A tryptophan on a loop of the target, a bacteriocin from Hyphomicrobiales, offered a broad aromatic face to the binder, a nanobody. Around it lay more aromatic side chains and loops carrying aspartates and lysines. All structures and outcomes here were computed, and none came from an assay.

Target sequence, possibly one domain of the protein: MRNLKSQLQLLALTSLATLTGSFYALADPANLTADEINDMMSGNSIHGFFPDGVTEYKQNNHADGFAVVVVKGDKIRNIPWEAVEINGTGQYCEDWSGDGWGKLCFTVTRENPAKPIFTNAKGKANAQNWSEGFVDLNFAD

Starting nanobody: EVQLVESGGGLVQAGGSLRLSCVASGITVGRFMMAWYRQPPGNERDWVATIILGVTRYADSVKGRFTVSRDNAKNTLYLQMNSLEPEDTATYYCWDFNENIWGQGTLVTVSS

This is the structural model for those sequences.
């Protein structure tokens, strides 16, 4: 890469990538609003693992305000969900009170549209696989 | 405010058993997800067992020998460890998902 054309093309790509990278580095990931969370979750699905990296689950979020949730090896559950604004920040909430576990709320960031990150009130973040539409809730043994 | 305190560690011969306890304070209701981790000397913290809802999960190295359970009335998580091996030597920590906190750890040493 000793000729001027190669060096100019490399510098231009490097400069554009650096400028683009600098802009992305200055723009912190924004938490989704409640409306954005509702649009992401309504009629769509999550397939993922709990923070142990081994406990698998799937869920389909119905637009009418419940999610059908299956943790592998456990019974199917219907869990109320909602997207709400708390102090100007959208939160995804699930109401597990029917199982005695209370309400769980998460802030959401979505730099990768297929891998939203849900962060609980105590800062535990977990990325999940998102899909448009519902998924098969059965697990192969 | 919220604390986890492990106990029950000690020195045990290979083939022996121990029961670890993790007592939660500052919380009065059942917990969504809790786990046991361990840190062998000079190594990283490794996952051991999880309890979430009605489900338990175990690392392959402890399946069939260790049992996680909890008593919500006592705010206590247990780890029953049977058929202990020298490779089980570690500081054992409990972890709570809701509070995202760790206990101080309890040392288990398996000799032989």
């Amino acid at each position: 890469m000793r000729n001027l054309k190669s060096q100019l093309q490399l510098l231009a790509l490097t400069s554009l990538a650096t400028l683009t990278g600098s802009f992305y580095a200055l723009a912190d990931p924004a938490n989704l609003t409640a409306d954005e969370i509702n649009d992401m979750m309504s009629g769509n699905s999550i397939h993922g693992f709990f923070p142990d990296g081994v406990t698998e689950y799937k869920q389909n979020n119905h637009a009418d305000g419940f999610a059908v949730v299956v943790v592998k090896g456990d019974k199917i559950r219907n869990i109320p969900w909602e997207a709400v604004e708390i102090n100007g920040t959208g939160q995804y909430c699930e109401d597990w009170s029917g199982d005695g576990w209370g309400k769980l709320c998460f802030t959401v960031t979505r730099e990768n549209p297929a891998k939203p990150i849900f962060t609980n009130a105590k800062g535990k973040a977990n990325a999940q696989n998102w899909s448009e539409g519902f998924v098969d809730l059965n697990f192969a043994d | 405010e919220v604390q986890l305190v492990e106990s029950g560690g000690g020195l045990v011969q290979a083939g022996g058993s121990l029961r670890l306890s993790c007592v939660a304070s500052g919380i009065t209701v059942g917990r969504f997800m809790m786990a046991w981790y361990r840190q062998p000397p000079g190594n990283e913290r490794d996952w051991v067992a999880t309890i979430i809802l009605g489900v338990t999960r175990y690392a392959d190295s402890v399946k069939g020998r260790f049992t996680v359970s909890r008593d919500n009335a006592k705010n206590t998580l247990y780890l029953q460890m049977n058929s202990l091996e020298p490779e089980d030597t570690a500081t054992y920590y409990c972890w709570d998902f809701n509070e995202n906190i760790w206990g101080q750890g309890t040392l288990v040493t398996v000799s032989s």

Numbering runs sequentially along each chain rather than by an antibody scheme. Every swap was in the binder, and each variant was made from the running best, initially the starting nanobody, and compared with it.

The first variant combined Phe32 to Leu in CDR1 with Phe97 to Leu in CDR3. Phe32 had nestled among the target's Phe50, Trp96, Trp101 and Leu104, while Phe97 lay against target Pro51, Phe106, Asn120 and Lys124, its backbone hydrogen-bonded to Asn120. The result was a predicted loss. Leu32 only grazed Trp101, and Leu97 met just target Pro51 and Asp52. Leucine was probably too small to replace a ring at one or both sites.

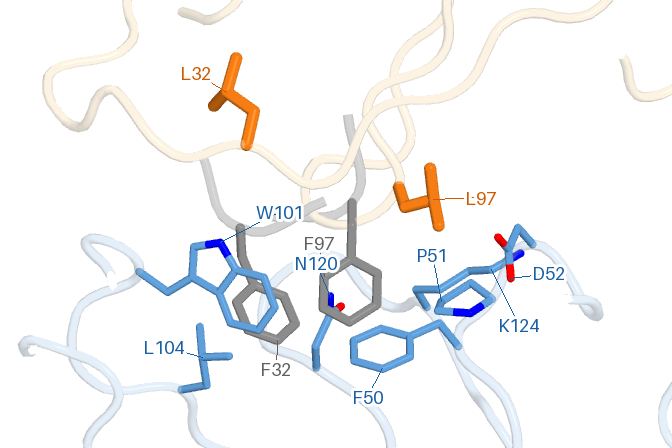
Phe32 to Leu and Phe97 to Leu near target Phe50, Pro51 and Trp101, with old side chains gray, new ones orange and target residues blue. The close-ups each come from a single predicted structure, whose polar contacts are dashed; the text goes by what most predictions agree on, which may be fewer bonds.

Gly54 to Trp and Arg57 to Phe both altered CDR2, where the glycine had brushed target Asp74 and the arginine had hydrogen-bonded to the backbone of target Lys72. This variant was a much poorer predicted binder. Phe57 rested on target Thr55 and Val71, and Trp54 hardly reached target Asp99. The lost hydrogen bond, or bulk with little to rest against, may have been responsible.

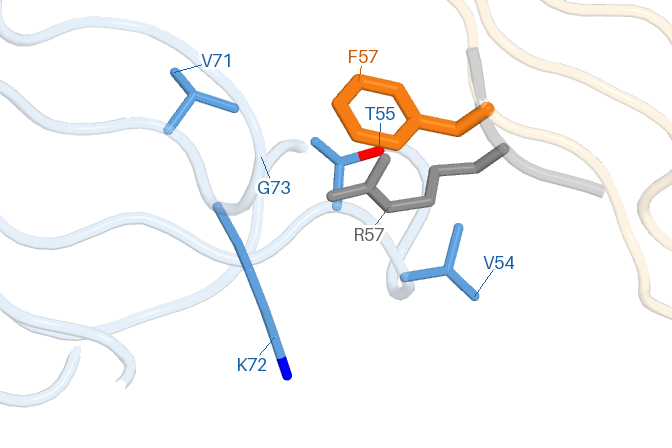
Arg57 to Phe beside target Thr55, Val71 and Lys72.

Thr50 to Val, in CDR2, was paired with Phe97 to Leu. Thr50 had pressed against target Asp52 and hydrogen-bonded to it, and Phe97 sat between target Pro51 and Phe106. A large predicted loss followed, and the model could not place the binder reliably. Valine has threonine's shape without its hydroxyl, so the bond to Asp52 may have mattered, though the missing ring could also have contributed.

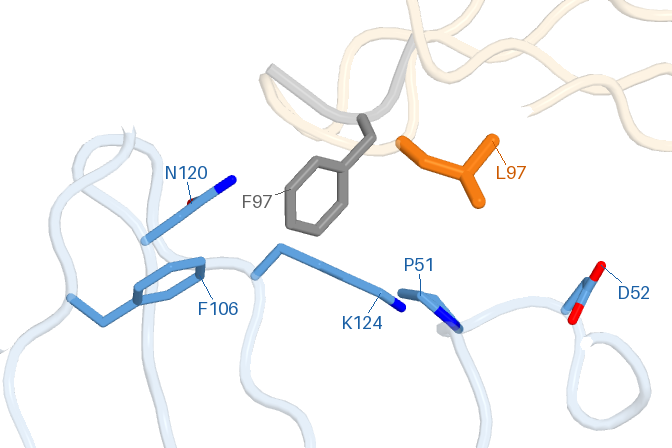
Phe97 to Leu, laid onto the earlier design's pose, near target Pro51, Phe106 and Asn120.

Thr50 to Ile came with Glu99 to Leu in CDR3, changing the hydrogen-bond partner of target Asp52 and the salt-bridge partner of target Lys122. The pair was predicted to destabilize the complex greatly. Ile50 scarcely met Asp52, Leu99 merely leaned on Lys122, and the binder's framework Trp47 lost its hold on target Asp52 and Val54. Hydrocarbon side chains seemed poor company for these charged residues.

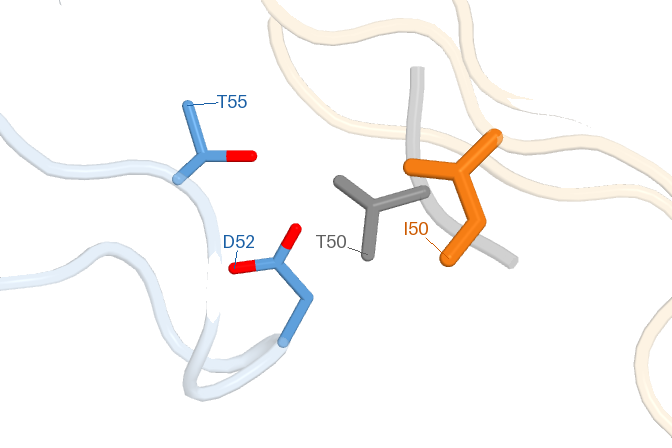
Thr50 to Ile beside target Asp52 and Thr55.

Next came Gly30 to Pro in CDR1 and Ile52 to Val in CDR2. Gly30 had skimmed target Trp101, and Ile52 had touched target Phe50. The variant gave a predicted gain and became the running best. Pro30 settled against Trp101, while Val52 kept Phe50 and added target Thr55. Proline may have stiffened the loop while giving the indole a nonpolar surface, or the smaller valine may have fitted better.

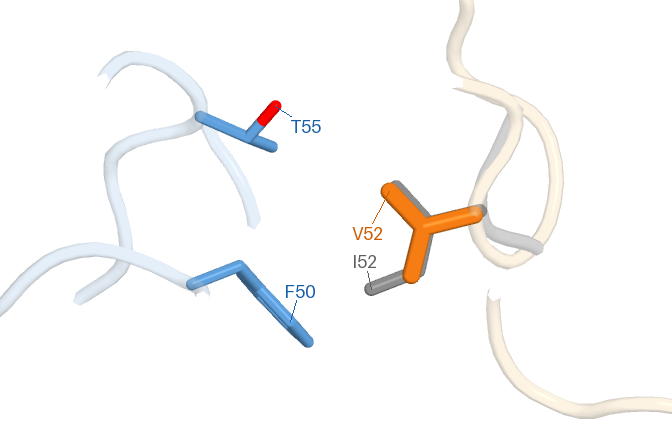
Ile52 to Val beside target Phe50 and Thr55.

Arg31 to Pro and Phe32 to Tyr changed CDR1 neighbours, the first at the fringe of target Trp101 and the second within the target's aromatic cluster. Predicted binding fell sharply. Both new residues had the same partners as the old, so contacts did not explain the loss. A second consecutive proline might have strained the loop, or the tyrosine hydroxyl might have been awkward to bury.

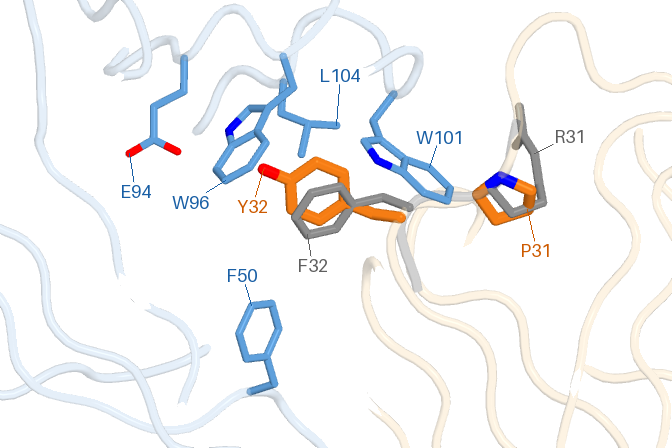
Arg31 to Pro and Phe32 to Tyr near target Phe50, Trp96, Trp101 and Leu104.

Pro30 to Phe was tried with Val55 to Leu in CDR2. The proline had lain on target Trp101 and the valine on target Asp74. Predicted binding was essentially unchanged, and the running best stayed. Phe30 added target Gly102 and Leu55 added target Val71, but the binder's Val52 lost target Thr55. These positions appeared to accept larger nonpolar groups without net benefit.

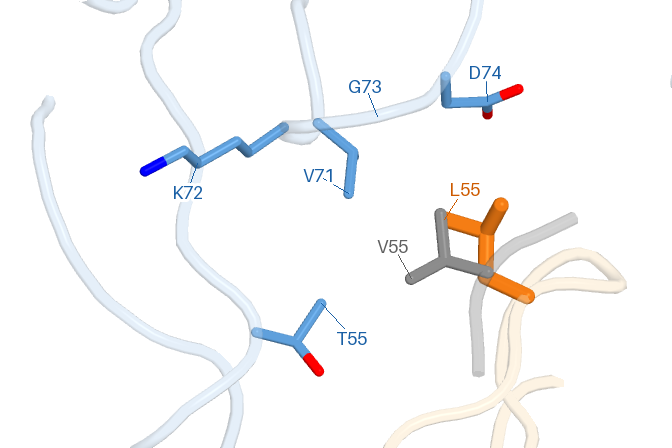
Val55 to Leu near target Val71 and Asp74.

Arg57 to Ser accompanied Asn100 to Met in CDR3. Arg57 had touched target Val54 and bonded to the target's backbone at Lys72. Asn100 had bonded to it at Lys122, lying along that lysine and Lys124. The predicted loss was large. Both hydrogen bonds vanished, as did the one from the binder's Phe97 to target Asn120. Serine was presumably too short, and methionine, though still against both lysines, has no side-chain hydrogen-bond donor.

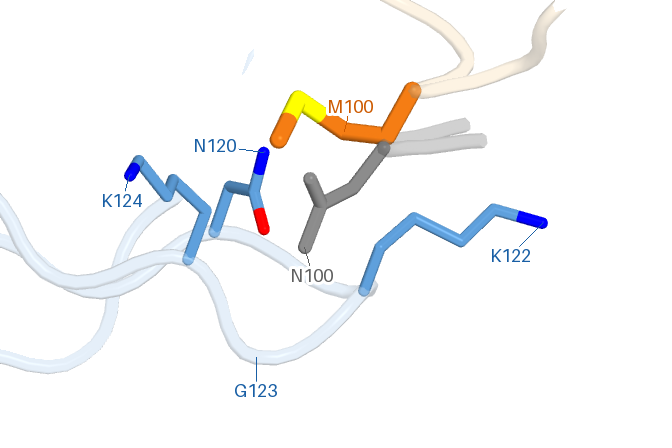
Asn100 to Met beside target Lys122 and Lys124.

Leu53 to Ile, in CDR2, was combined with Phe97 to Leu. Leu53 had contacted target Arg77, Trp96 and Trp101, and Phe97 held its usual place by target Pro51 and Phe106. This was a far poorer predicted binder. Ile53 kept both tryptophans but traded Arg77 for target Phe50 and Val71, while Leu97 retained only target Asp52. New hydrogen bonds formed elsewhere, but the binder's Thr50 lost its bond to Asp52, suggesting a shift to a less favorable seat.

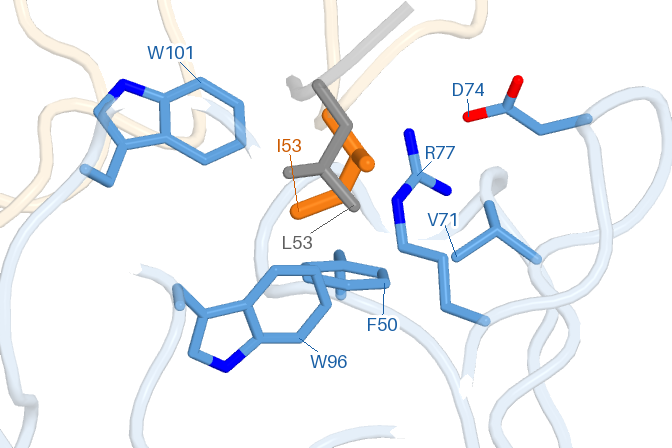
Leu53 to Ile among target Phe50, Val71, Arg77, Trp96 and Trp101.

Val52 to Ile restored the starting residue against target Phe50 and Thr55, while Asn98 to Asp altered a CDR3 residue loosely bordering target Leu104, Asn120 and Lys122. Together they were predicted to destabilize the complex strongly. The contacts stayed the same and offered no explanation. A short carboxylate may have paid to shed water without finding a partner, or isoleucine may have crowded its site.

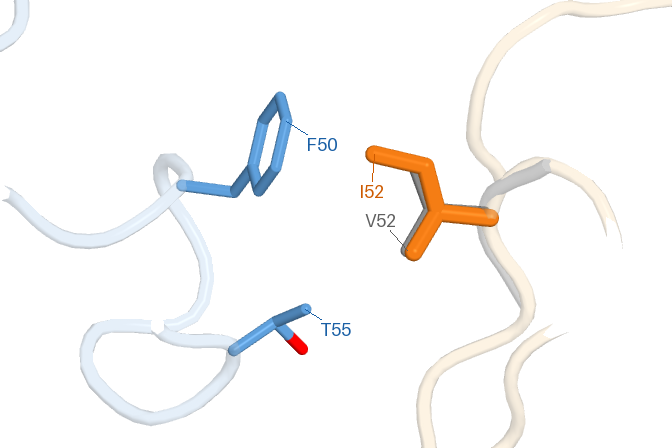
Val52 to Ile beside target Phe50 and Thr55.

Phe32 to Leu returned with Asn100 to Lys, changing the ring in the target's aromatic cluster and the amide bonded to target Lys122. The outcome was a large predicted loss, with no dependable binding geometry. A lysine facing target Lys122 and Lys124 could have been repelled, and leucine probably underfilled the cluster.

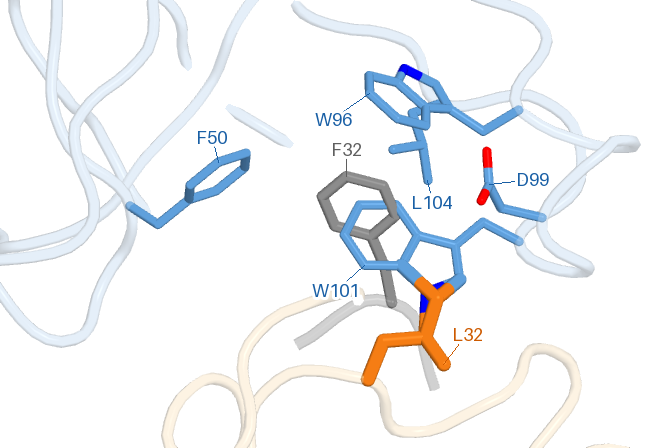
Phe32 to Leu near target Phe50, Trp96, Trp101 and Leu104.

Thr50 to Arg and Phe97 to Trp enlarged the partners of target Asp52 and Phe106, respectively. The variant was a much poorer predicted binder, and its placement was uncertain. Arginine can pair with aspartate and tryptophan is still aromatic, but either may have been too big for its space.

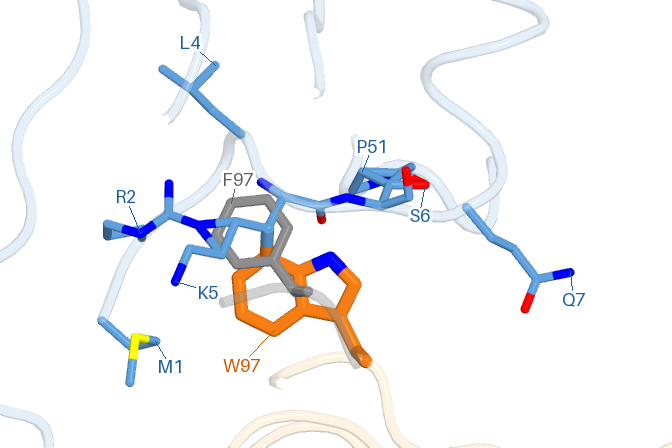
Phe97 to Trp with target Pro51 and N-terminal residues including Met1, Arg2 and Leu4.

Gly54 to Lys was made with Asn98 to Glu. The glycine had been at the margin of target Asp74 and Arg77, and the asparagine at the margin of target Leu104, Asn120 and Lys122. The pair was predicted to stabilize the complex and was carried forward as the running best. Lys54 lay on target Trp101 and Glu98 on Leu104, although the binder's Phe97 kept only its backbone bond to Asn120. Neither new residue formed a salt bridge, so their reach toward nonpolar surface may have mattered more than their charges.

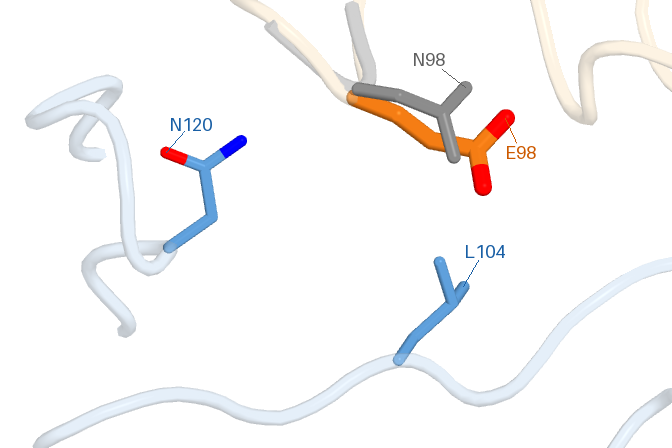
Asn98 to Glu beside target Leu104 and Asn120.

Lys54 to Arg and Glu98 to Asp kept both charges while reshaping the side chains on target Trp101 and Leu104. This brought a predicted loss. Arg54 left the tryptophan and came close to the like charges of target Lys75 and Arg77, and Asp98 only grazed Leu104. Repulsion and shorter reach were both plausible causes.

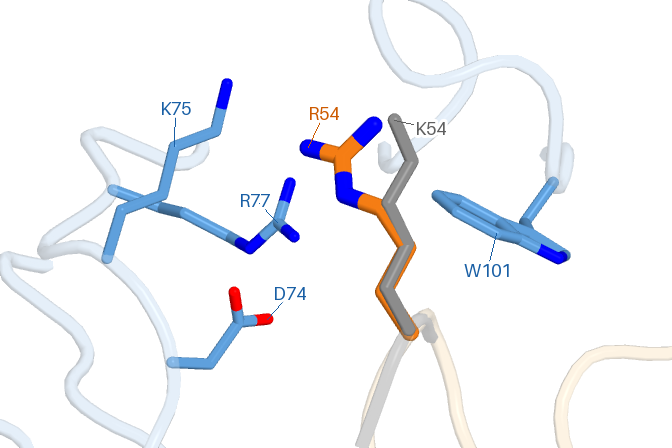
Lys54 to Arg near target Lys75, Arg77 and Trp101.

Leu53 to Lys was paired with Glu99 to Asp. The leucine had rested on target Arg77, Trp96 and Trp101, and the glutamate had formed the salt bridge to target Lys122. The predicted loss was large, and no trustworthy pose emerged. Lysine may have been repelled by Arg77, and aspartate may have fallen short of Lys122.

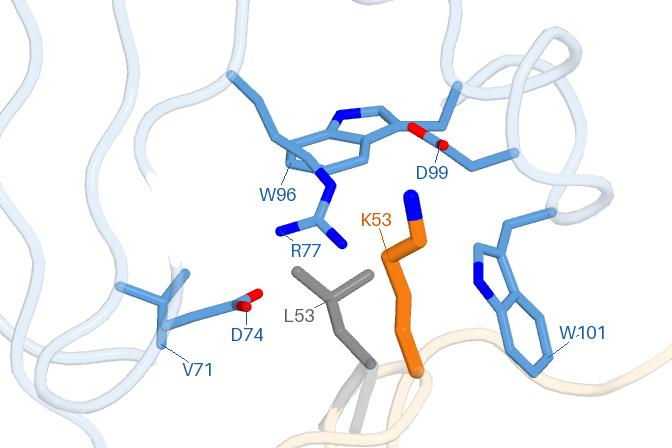
Leu53 to Lys near target Arg77, Trp96 and Trp101.

Arg31 to Met went with Val55 to His. In the running best, the backbone of Arg31 hydrogen-bonded to target Trp101, and Val55 touched target Val71 and Asp74. These swaps were predicted to destabilize the complex severely, leaving the binder's position unresolved. Methionine could in principle keep a backbone bond, so the cause was unclear, though a polar ring may have suited position 55 less well than valine or leucine.

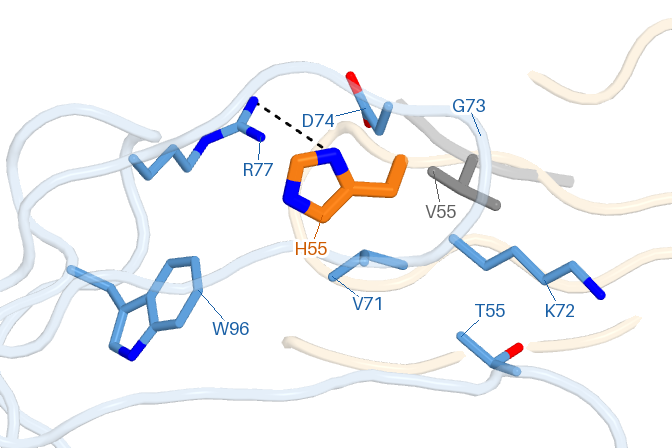
Val55 to His near target Val71 and Asp74.

The overall best carried Gly30 to Pro, Ile52 to Val, Gly54 to Lys and Asn98 to Glu. It was a far better predicted binder than the start, with a confidently modelled interface.

Its sequence: EVQLVESGGGLVQAGGSLRLSCVASGITVPRFMMAWYRQPPGNERDWVATIVLKVTRYADSVKGRFTVSRDNAKNTLYLQMNSLEPEDTATYYCWDFEENIWGQGTLVTVSS

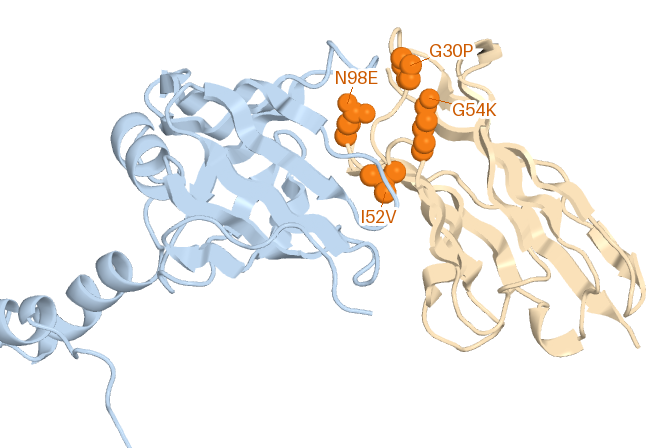
The final complex, with the target pale blue, the binder pale orange and side chains that differ from the start as orange spheres.

Because swaps came in pairs, preferences at single positions remain inferences. The predictions favored a nonpolar core, with the binder's Phe32 and Leu53 against the target's two tryptophans, Met33 and Val52 on target Phe50, and Trp95 and Phe97 on target Pro51 and Lys124. Around it they favored polar partners of matching length: Thr50 for target Asp52, Arg57 and Asn100 for the target's backbone at Lys72 and Lys122, and Glu99 for the charge of Lys122. At the rim, they favored long, flexible Lys54 and Glu98 reaching target Trp101 and Leu104, with proline or phenylalanine at binder position 30 and valine or leucine at 55.

The predictions argued against resizing either core phenylalanine, replacing the polar partners with hydrocarbon, shortening the glutamates, or pointing positive charge at the target's Lys75, Arg77, Lys122 and Lys124.